Reshaping a minibinder for a bacterial FMN-binding protein

The binder in this post covers a small patch on a bacterial FMN-binding domain-containing protein. Beta strands there present a tryptophan, a threonine and an arginine, while neighbouring loops add a leucine, a proline and several alanines. The surface thus combines a broad aromatic ring, a positive charge and a stretch of nonpolar side chains.

The target sequence is: MAHLRMLILLALAFPAWGADQEAEITRFLGETFGKPPAAETLWLAGDLQPAVRGILEHDYPAARVRYWRAGTRSAWVLNEIGKEMPITVGIVIKDGVIERVKVLVYRESRGWEVKSPVFTAQFSGAKLNSGKKLDKQIDGISGATLSVRALNRLTRLALLLDRHANTGGKP

The starting design, a helical minibinder of 66 residues, is: MGKMSMEEFFSFYPSWVKQLREMRKAGNLSEKEFSKFVDRKNEETGLEIPPKAEWILFGAYKKIVQ

Predicted structure:
């Protein structure tokens, strides 16, 4: 009897974020693939480690990331701090080019404009150049500089990881 | 799910490394199979293995398969 009620109390502390995030991920994957493929894992190890660090200017806070791939389309769910809280972003890549960017979870009261489809559509068609920058200009949002930076970092990261998974993840 | 402490991780570590060695002997221990192994340990313990512990396990895995 009492044991089940303790789980409810713990759920209020942590699972609220987890449950909200998982629901948005499920929706994003459904939108992307219809029936999503099985998740795959990419370990952020070896030569990938300094490349990730070069894009983010810090380590990614997990040892591995999950991704989903059907043919030449891949989906990535990644986190990056905006001002004070993580922004969770879904990124779809097809043939090494960003197809779609969606802010899945935004946790701050300011900078929410980065969620706008008008803003996120700017990333569509972007590729990673030899300097690990996007090959398109992304117009920023006044008052949301750190959130725009986070999306810039995460789109560059997703393109890097997609390239690595296609070449470095052999066979 | 709560987070596994580093003390809890190191209490499991010798057994988990032994299991990885046995998996290696029994067949191919690919990075995919290793990732599944780590996922199973999260489920079995009911605890999230922290990133530092995942890195330590990955290091052990690389030594086993080199």
């Amino acid at each position: 009897m009492a044991h089940l009620r303790m789980l409810i109390l713990l759920a209020l502390a942590f699972p609220a974020w987890g449950a909200d995030q998982e629901a948005e991920i499920t929706r994003f994957l459904g939108e992307t693939f219809g029936k999503p493929p099985a998740a795959e894992t990419l370990w952020l190890a070896g030569d990938l480690q300094p490349a990730v660090r070069g894009i983010l200017e810090h380590d990614y806070p997990a040892a591995r990331v999950r991704y989903w791939r059907a043919g030449t389309r891949s989906a990535w769910v990644l986190n990056e701090i905006g001002k004070e809280m993580p922004i969770t972003v879904g990124i779809v890549i097809k043939d090494g080019v960003i197809e779609r960017v969606k802010v899945l979870v935004y946790r701050e009261s300011r900078g929410w404009e980065v969620k706008s489809p008008v803003f996120t559509a700017q990333f569509s068609g972007a590729k990673l150049n030899s300097g690990k920058k996007l090959d398109k200009q992304i117009d920023g949002i006044s008052g949301a500089t750190l959130s725009v930076r986070a999306l810039n970092r995460l789109t560059r990261l997703a393109l890097l990881l997609d390239r690595h998974a296609n070449t470095g993840g052999k066979p | 799910m709560g987070k596994m402490s580093m003390e809890e991780f190191f209490s499991f570590y010798p057994s988990w490394v032994k299991q990885l060695r046995e998996m290696r002997k029994a067949g191919n221990l690919s990075e995919k199979e290793f990732s599944k192994f780590v996922d199973r340990k999260n489920e079995e313990t009911g605890l999230e293995i922290p990133p530092k512990a995942e890195w330590i396990l990955f290091g052990a895995y690389k030594k086993i398969v080199q």

The binder meets the target with its second and third helices. Its Glu31, Phe34, Val38, Glu54 and Phe58 gather around the target's Trp43, to which its Ser35 makes a hydrogen bond. Binder residues Asp39 and Glu54 form salt bridges with the target's Arg64, while Pro51 and Trp55 rest against the target's loops.

Each variant in this ranked series is compared with the working design, meaning the best sequence up to that point. All structures and all shifts in binding come from computation, and none has been checked by experiment.

W55L, in the third helix, is predicted to boost binding. The binder's tryptophan lay against the target's Leu44, Ala45 and Ala63, and the smaller leucine keeps the alanines while giving up Leu44. The binder's Pro51 and Glu54 now also reach Ala63, although its Ser35 loses touch with the target's Thr41. A compact side chain may let this helix settle closer to the loops. Leu55 becomes part of the working design.

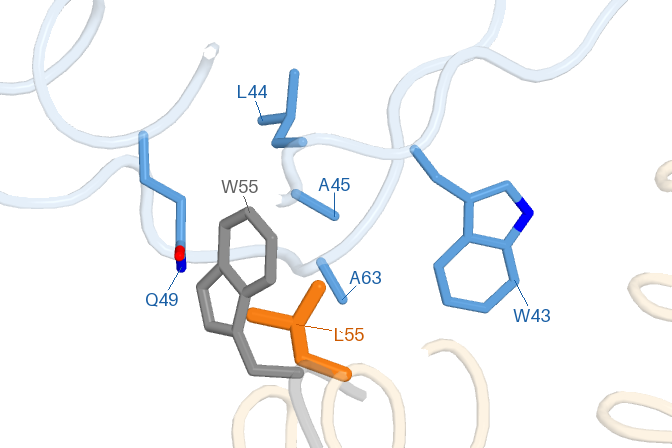
W55L, with the old side chain in gray, the new one in orange, and target residues Trp43, Leu44, Ala45, Gln49 and Ala63 in blue. Only one of the repeated predictions is pictured each time, with dashes for its possible hydrogen bonds; a bond that most other predictions lack is treated as absent in the text.

One position earlier, E54I is expected to reduce affinity sharply. Glu54 lies against the target's Trp43 and Ala63 and pairs its charge with Arg64. With isoleucine, the binder can no longer be placed reliably on the target. A likely reason is that a hydrocarbon side chain offers the arginine no polar partner.

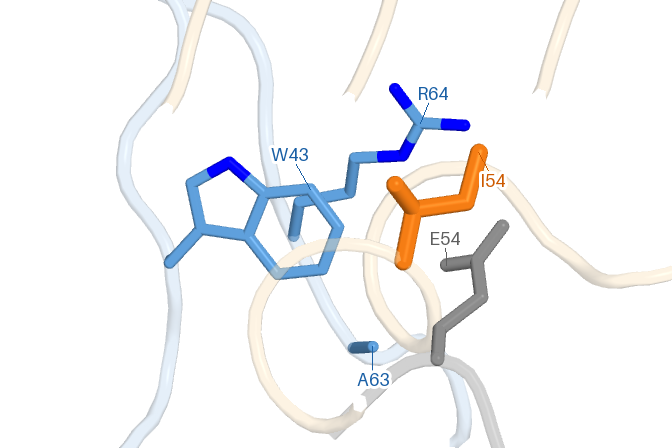
E54I overlaid on the earlier pose, with target residues Trp43, Ala63 and Arg64.

V38E, in the second helix, is predicted to diminish binding greatly. Val38 nestles against the target's Trp43 and Arg64, and the variant has no dependable bound structure. An acid near an arginine can look attractive, but a carboxylate is costly to strip of water, and this spot beside the tryptophan ring is probably too sheltered for one.

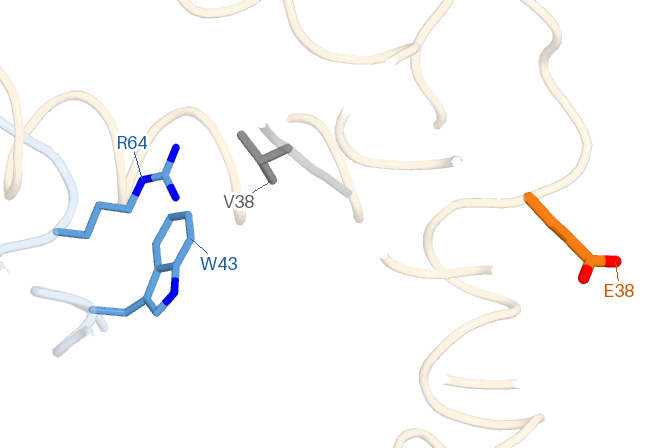
V38E overlaid on the earlier pose, beside the target's Trp43 and Arg64.

M1N leaves predicted binding about the same. Neither methionine nor asparagine makes a lasting contact with the target from the binder's N-terminal loop, and the working design keeps Met1.

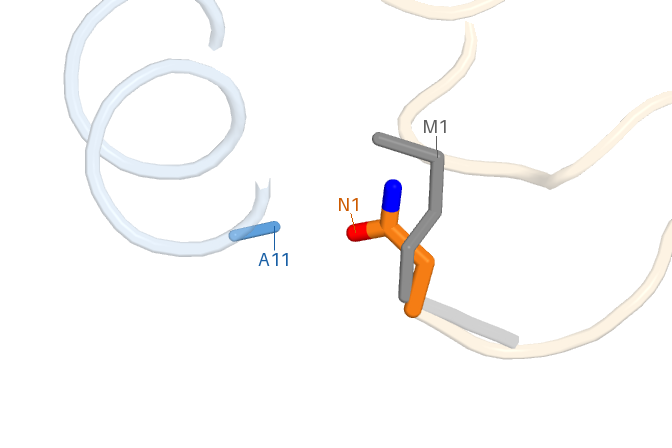
M1N and the target's Ala11, with the old binder overlaid on the new pose.

With E54M, affinity is expected to fall steeply. Methionine is unbranched and flexible, so it could in principle mimic the way Glu54 leans on the target's Trp43 and Ala63, yet no convincing complex emerges. This suggests that the glutamate's polar tip, which meets the target's Arg64, is the part that is missed.

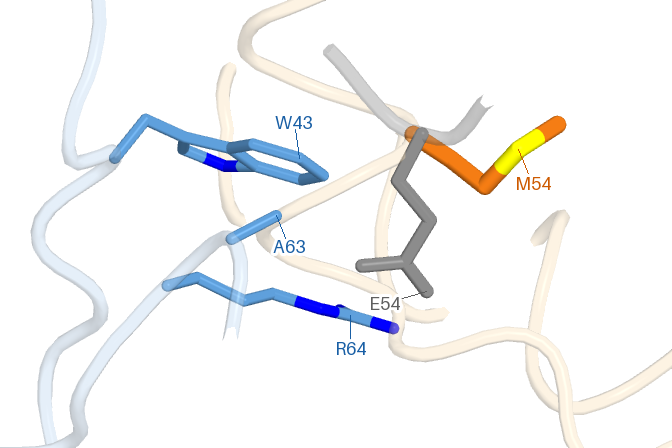
E54M overlaid on the earlier pose, with the target's Trp43, Ala63 and Arg64.

F10N, in the first helix, is expected to enhance affinity. Neither the phenylalanine nor the small, polar asparagine touches the target consistently, so the contacts do not explain the gain. Asn10 joins Leu55 in the working design.

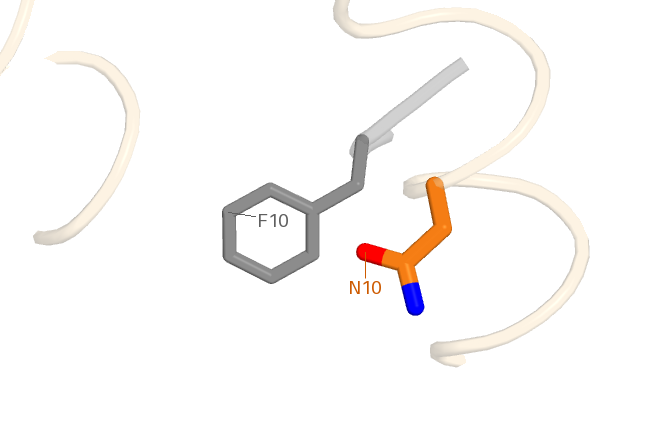
F10N, with no target residue near enough to be drawn.

E54P is predicted to diminish binding severely, and the binder's placement becomes uncertain. Proline cannot reproduce the glutamate's salt bridge to the target's Arg64. It also lacks the backbone amide hydrogen used in helical hydrogen bonding, so it may disturb the third helix as well.

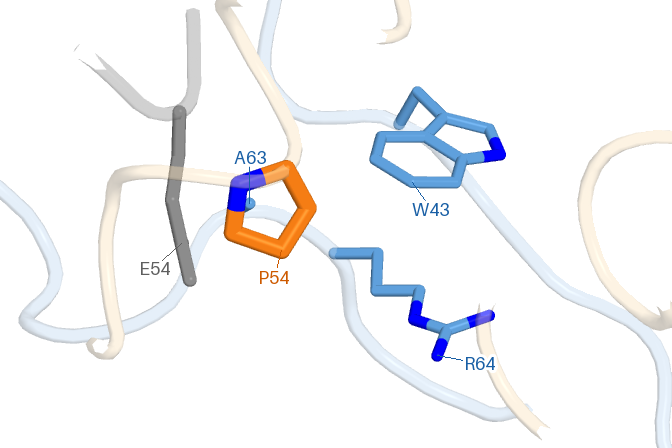
E54P near target residues Trp43, Ala63 and Arg64.

E54W is expected to reduce affinity by a wide margin. The model finds no trustworthy arrangement to replace the one in which Glu54 meets the target's Trp43, Ala63 and Arg64. Tryptophan has no side-chain oxygen to accept a hydrogen bond from the arginine, and its bulk may crowd the site.

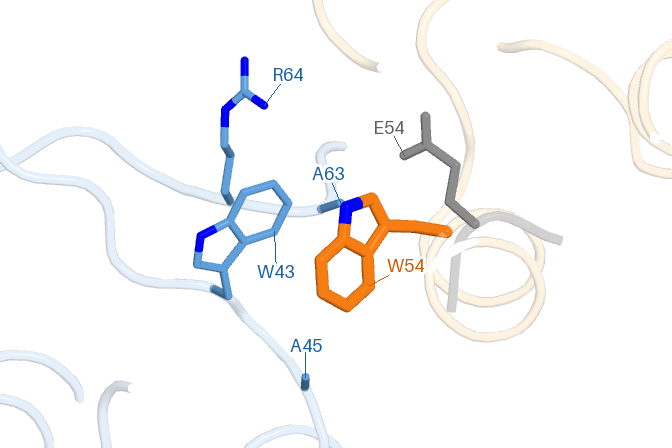
E54W among target residues Trp43, Ala45, Ala63 and Arg64.

F58W, a turn further along the third helix, is predicted to diminish binding strongly. Both rings lie against the target's Trp43 and Ala45. Elsewhere, the binder's Pro51 loses the target's Ala63, while its Glu31 regains the contact with Trp43 seen in the starting design. The larger ring may fit less comfortably, but these modest differences do not readily account for so large a loss. Phe58 stays.

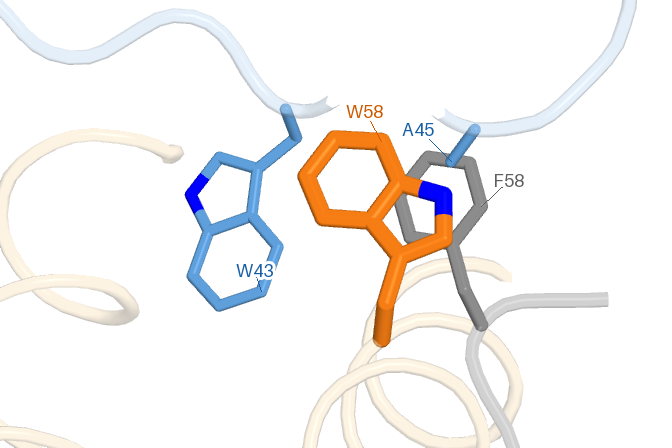
F58W beside the target's Trp43 and Ala45.

D39Q, in the second helix, is expected to reduce affinity substantially. Asp39 forms a salt bridge with the target's Arg64, and with the longer, neutral glutamine the bound position is no longer well defined. Losing the charge pair is a plausible cause.

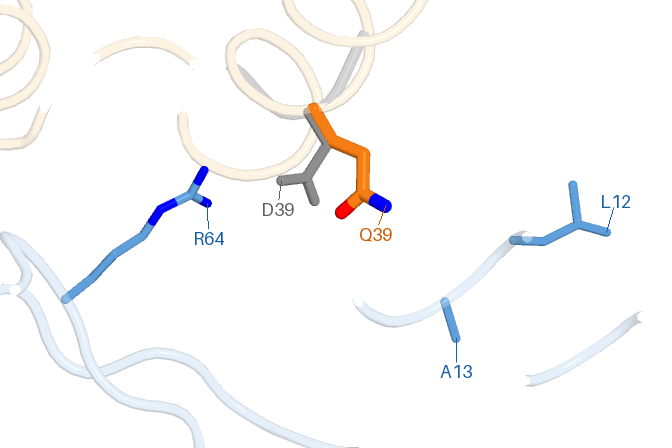
D39Q overlaid on the earlier pose, with target residues Leu12, Ala13 and Arg64.

The change S35T is predicted to boost binding. Threonine keeps the serine's hydrogen bond to the target's Trp43 and adds contact with Thr41 nearby on the strand. The binder's Glu31 also settles against Trp43, while its Val38 slips away from the target's Arg64. Threonine's extra methyl group seems to fill a little space without sacrificing the hydroxyl. The working design now carries Asn10, Thr35 and Leu55.

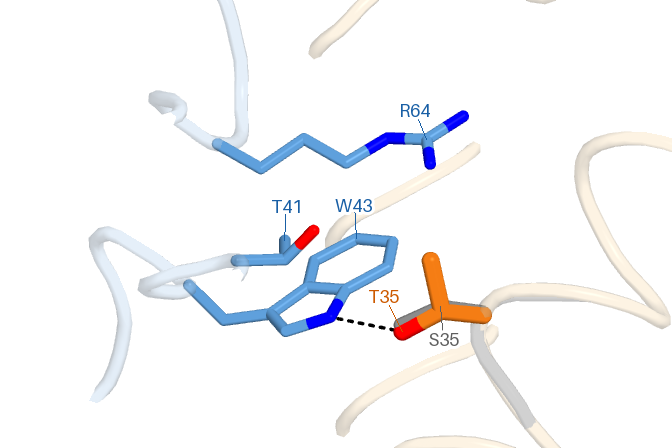
S35T with the target's Thr41, Trp43 and Arg64, the old binder overlaid on the new pose.

D39Q, made this time alongside Thr35, is again predicted to diminish binding greatly. Here there is a structure to inspect: the binder shifts, and Gln39 only grazes the target's Arg64 where aspartate made a salt bridge. Both results point to a need for the short acid, though they cannot separate charge from length.

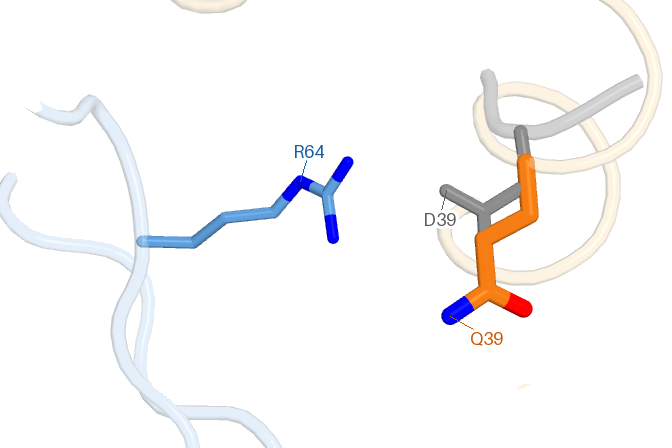
D39Q and the target's Arg64.

F58R is expected to reduce affinity. Arginine still reaches the target's Trp43 and Ala45, as phenylalanine did, but the binder moves on the surface. A flexible, charged chain is probably a poorer match for this nonpolar spot. Taken with F58W, the result suggests that the size and shape of phenylalanine both suit it.

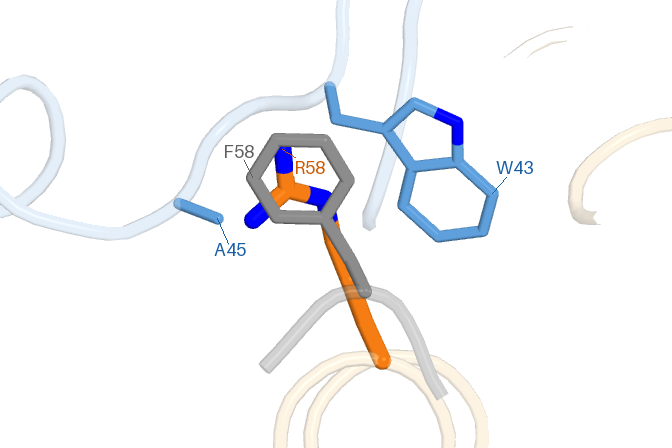
F58R with target residues Trp43 and Ala45.

F34I, in the second helix, makes little difference to predicted binding. Phe34 rests on the target's Trp43, whereas isoleucine has no persistent target contact and the binder repositions. That ring contact appears dispensable, but with nothing gained, the working design retains Phe34.

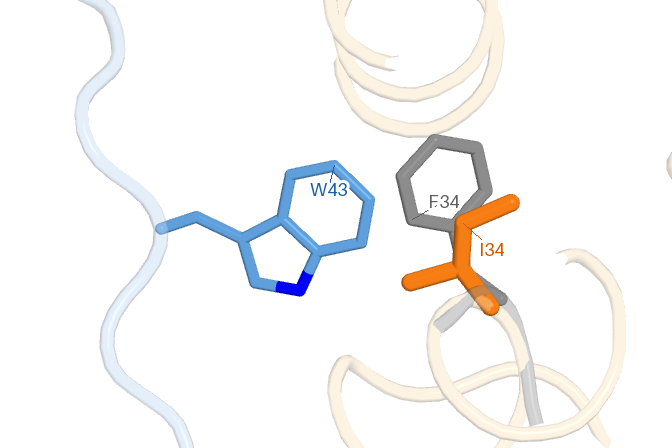
F34I and the target's Trp43.

Reversing a charge with E31R is predicted to diminish binding. Both side chains lie against the target's Trp43 from the second helix, so the contacts offer no clear explanation. One possibility is that a more positive binder face is less welcome at a patch containing the target's Arg64.

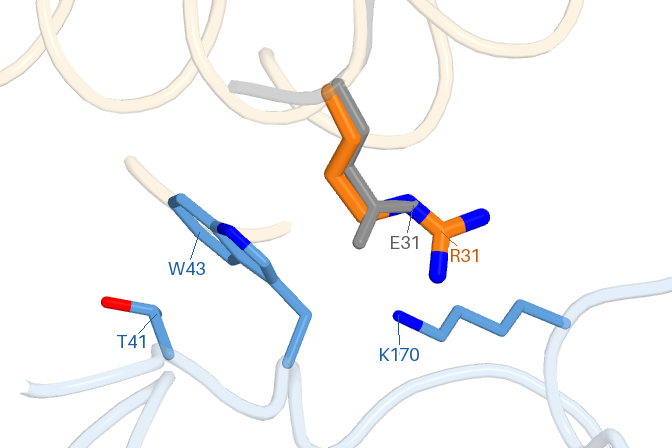
E31R with target residues Thr41, Trp43 and Lys170.

E54Q is expected to leave affinity essentially unchanged. Although the binder shifts, glutamine keeps the contacts with the target's Trp43 and Ala63 and replaces the salt bridge to Arg64 with a hydrogen bond. Isoleucine, methionine, proline and tryptophan, tried on earlier working designs, all lack such a side-chain oxygen. The position therefore seems to need a polar partner for the arginine more than a full charge. Glu54 is retained.

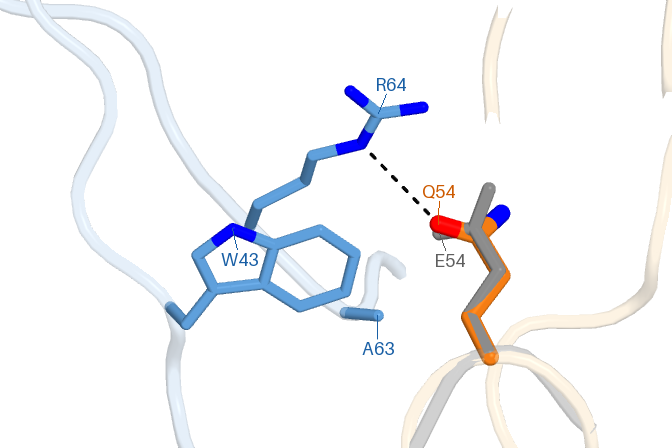
E54Q with the target's Trp43, Ala63 and Arg64, the old binder overlaid on the new pose.

For F34R, the prediction is greatly diminished binding, with no reliable bound arrangement. Losing the phenylalanine's contact with the target's Trp43 is unlikely to be the whole cause, since isoleucine loses it too. More plausibly, a positive charge is poorly tolerated here, either at the interface or within the binder's own fold.

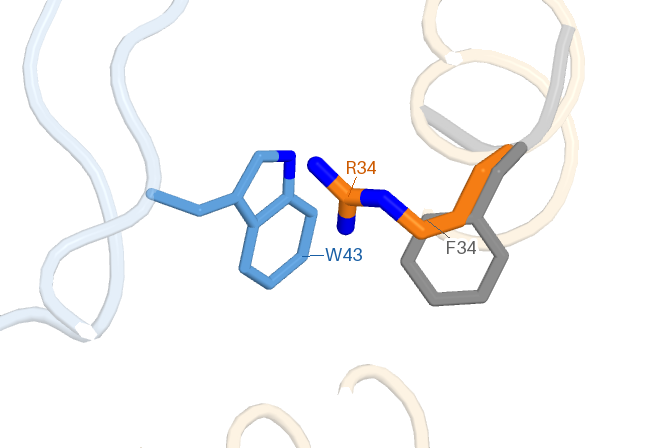
F34R overlaid on the earlier pose, beside the target's Trp43.

N42E, further along the second helix, has no appreciable effect on expected affinity. Asn42 just brushes the target's Arg64, while the glutamate pairs with the target's Arg5 in a shifted complex. A new salt bridge need not bring a net gain, perhaps because both charges are already well solvated when apart. The change is not kept.

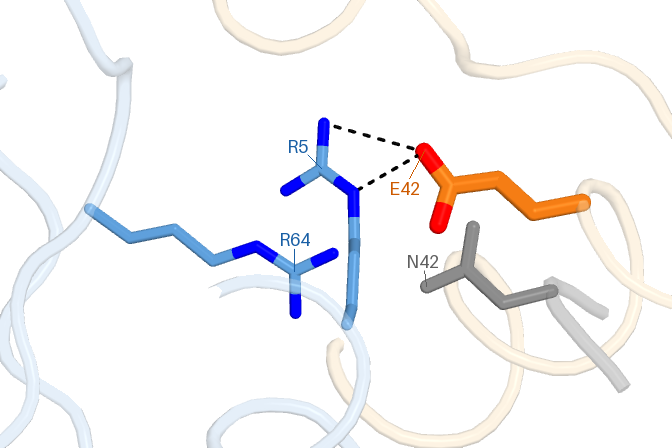
N42E with the target's Arg5 and Arg64.

With K3N, predicted binding holds roughly steady. This position in the binder's N-terminal loop has no stable contact with the target as either lysine or asparagine, and Lys3 remains.

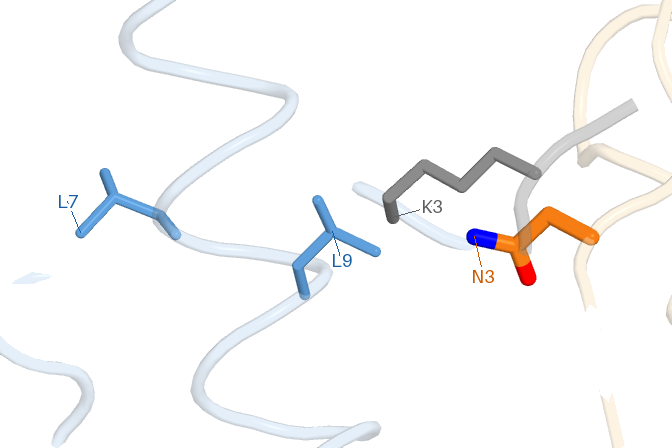
K3N with target residues Leu7 and Leu9.

The best design of the series combines F10N, S35T and W55L, and it is predicted to bind far better than the starting design. Its modelled interface is a confident one, centred on the target's Trp43 and Arg64.

Its sequence is: MGKMSMEEFNSFYPSWVKQLREMRKAGNLSEKEFTKFVDRKNEETGLEIPPKAELILFGAYKKIVQ

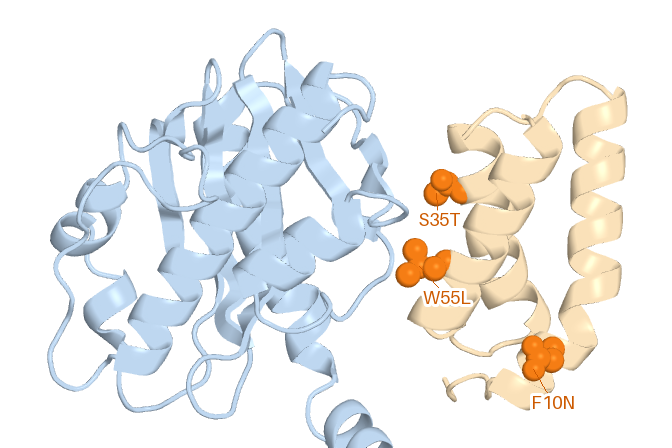
The whole final complex, with the target in pale blue, the binder in pale orange and the side chains that differ from the start as orange spheres.

For this target, the predictions favor a binder that surrounds Trp43 with well-fitted, largely nonpolar surfaces. On the binder, that means phenylalanine at 58, valine at 38, and a hydrophobic residue at 34, where isoleucine serves about as well as phenylalanine. Threonine at 35 combines a hydrogen bond to the target's Trp43 with contact to Thr41, and leucine at 55 suits the target's loop alanines better than tryptophan does. Away from the interface, asparagine is preferred to phenylalanine at binder position 10, for reasons that remain unclear.

The predictions also favor polar partners for the target's Arg64: aspartate at binder position 39, and glutamate or glutamine at 54. They argue against nonpolar residues at 54, glutamine at 39, glutamate at 38, tryptophan at 58, and arginine at 31, 34 or 58.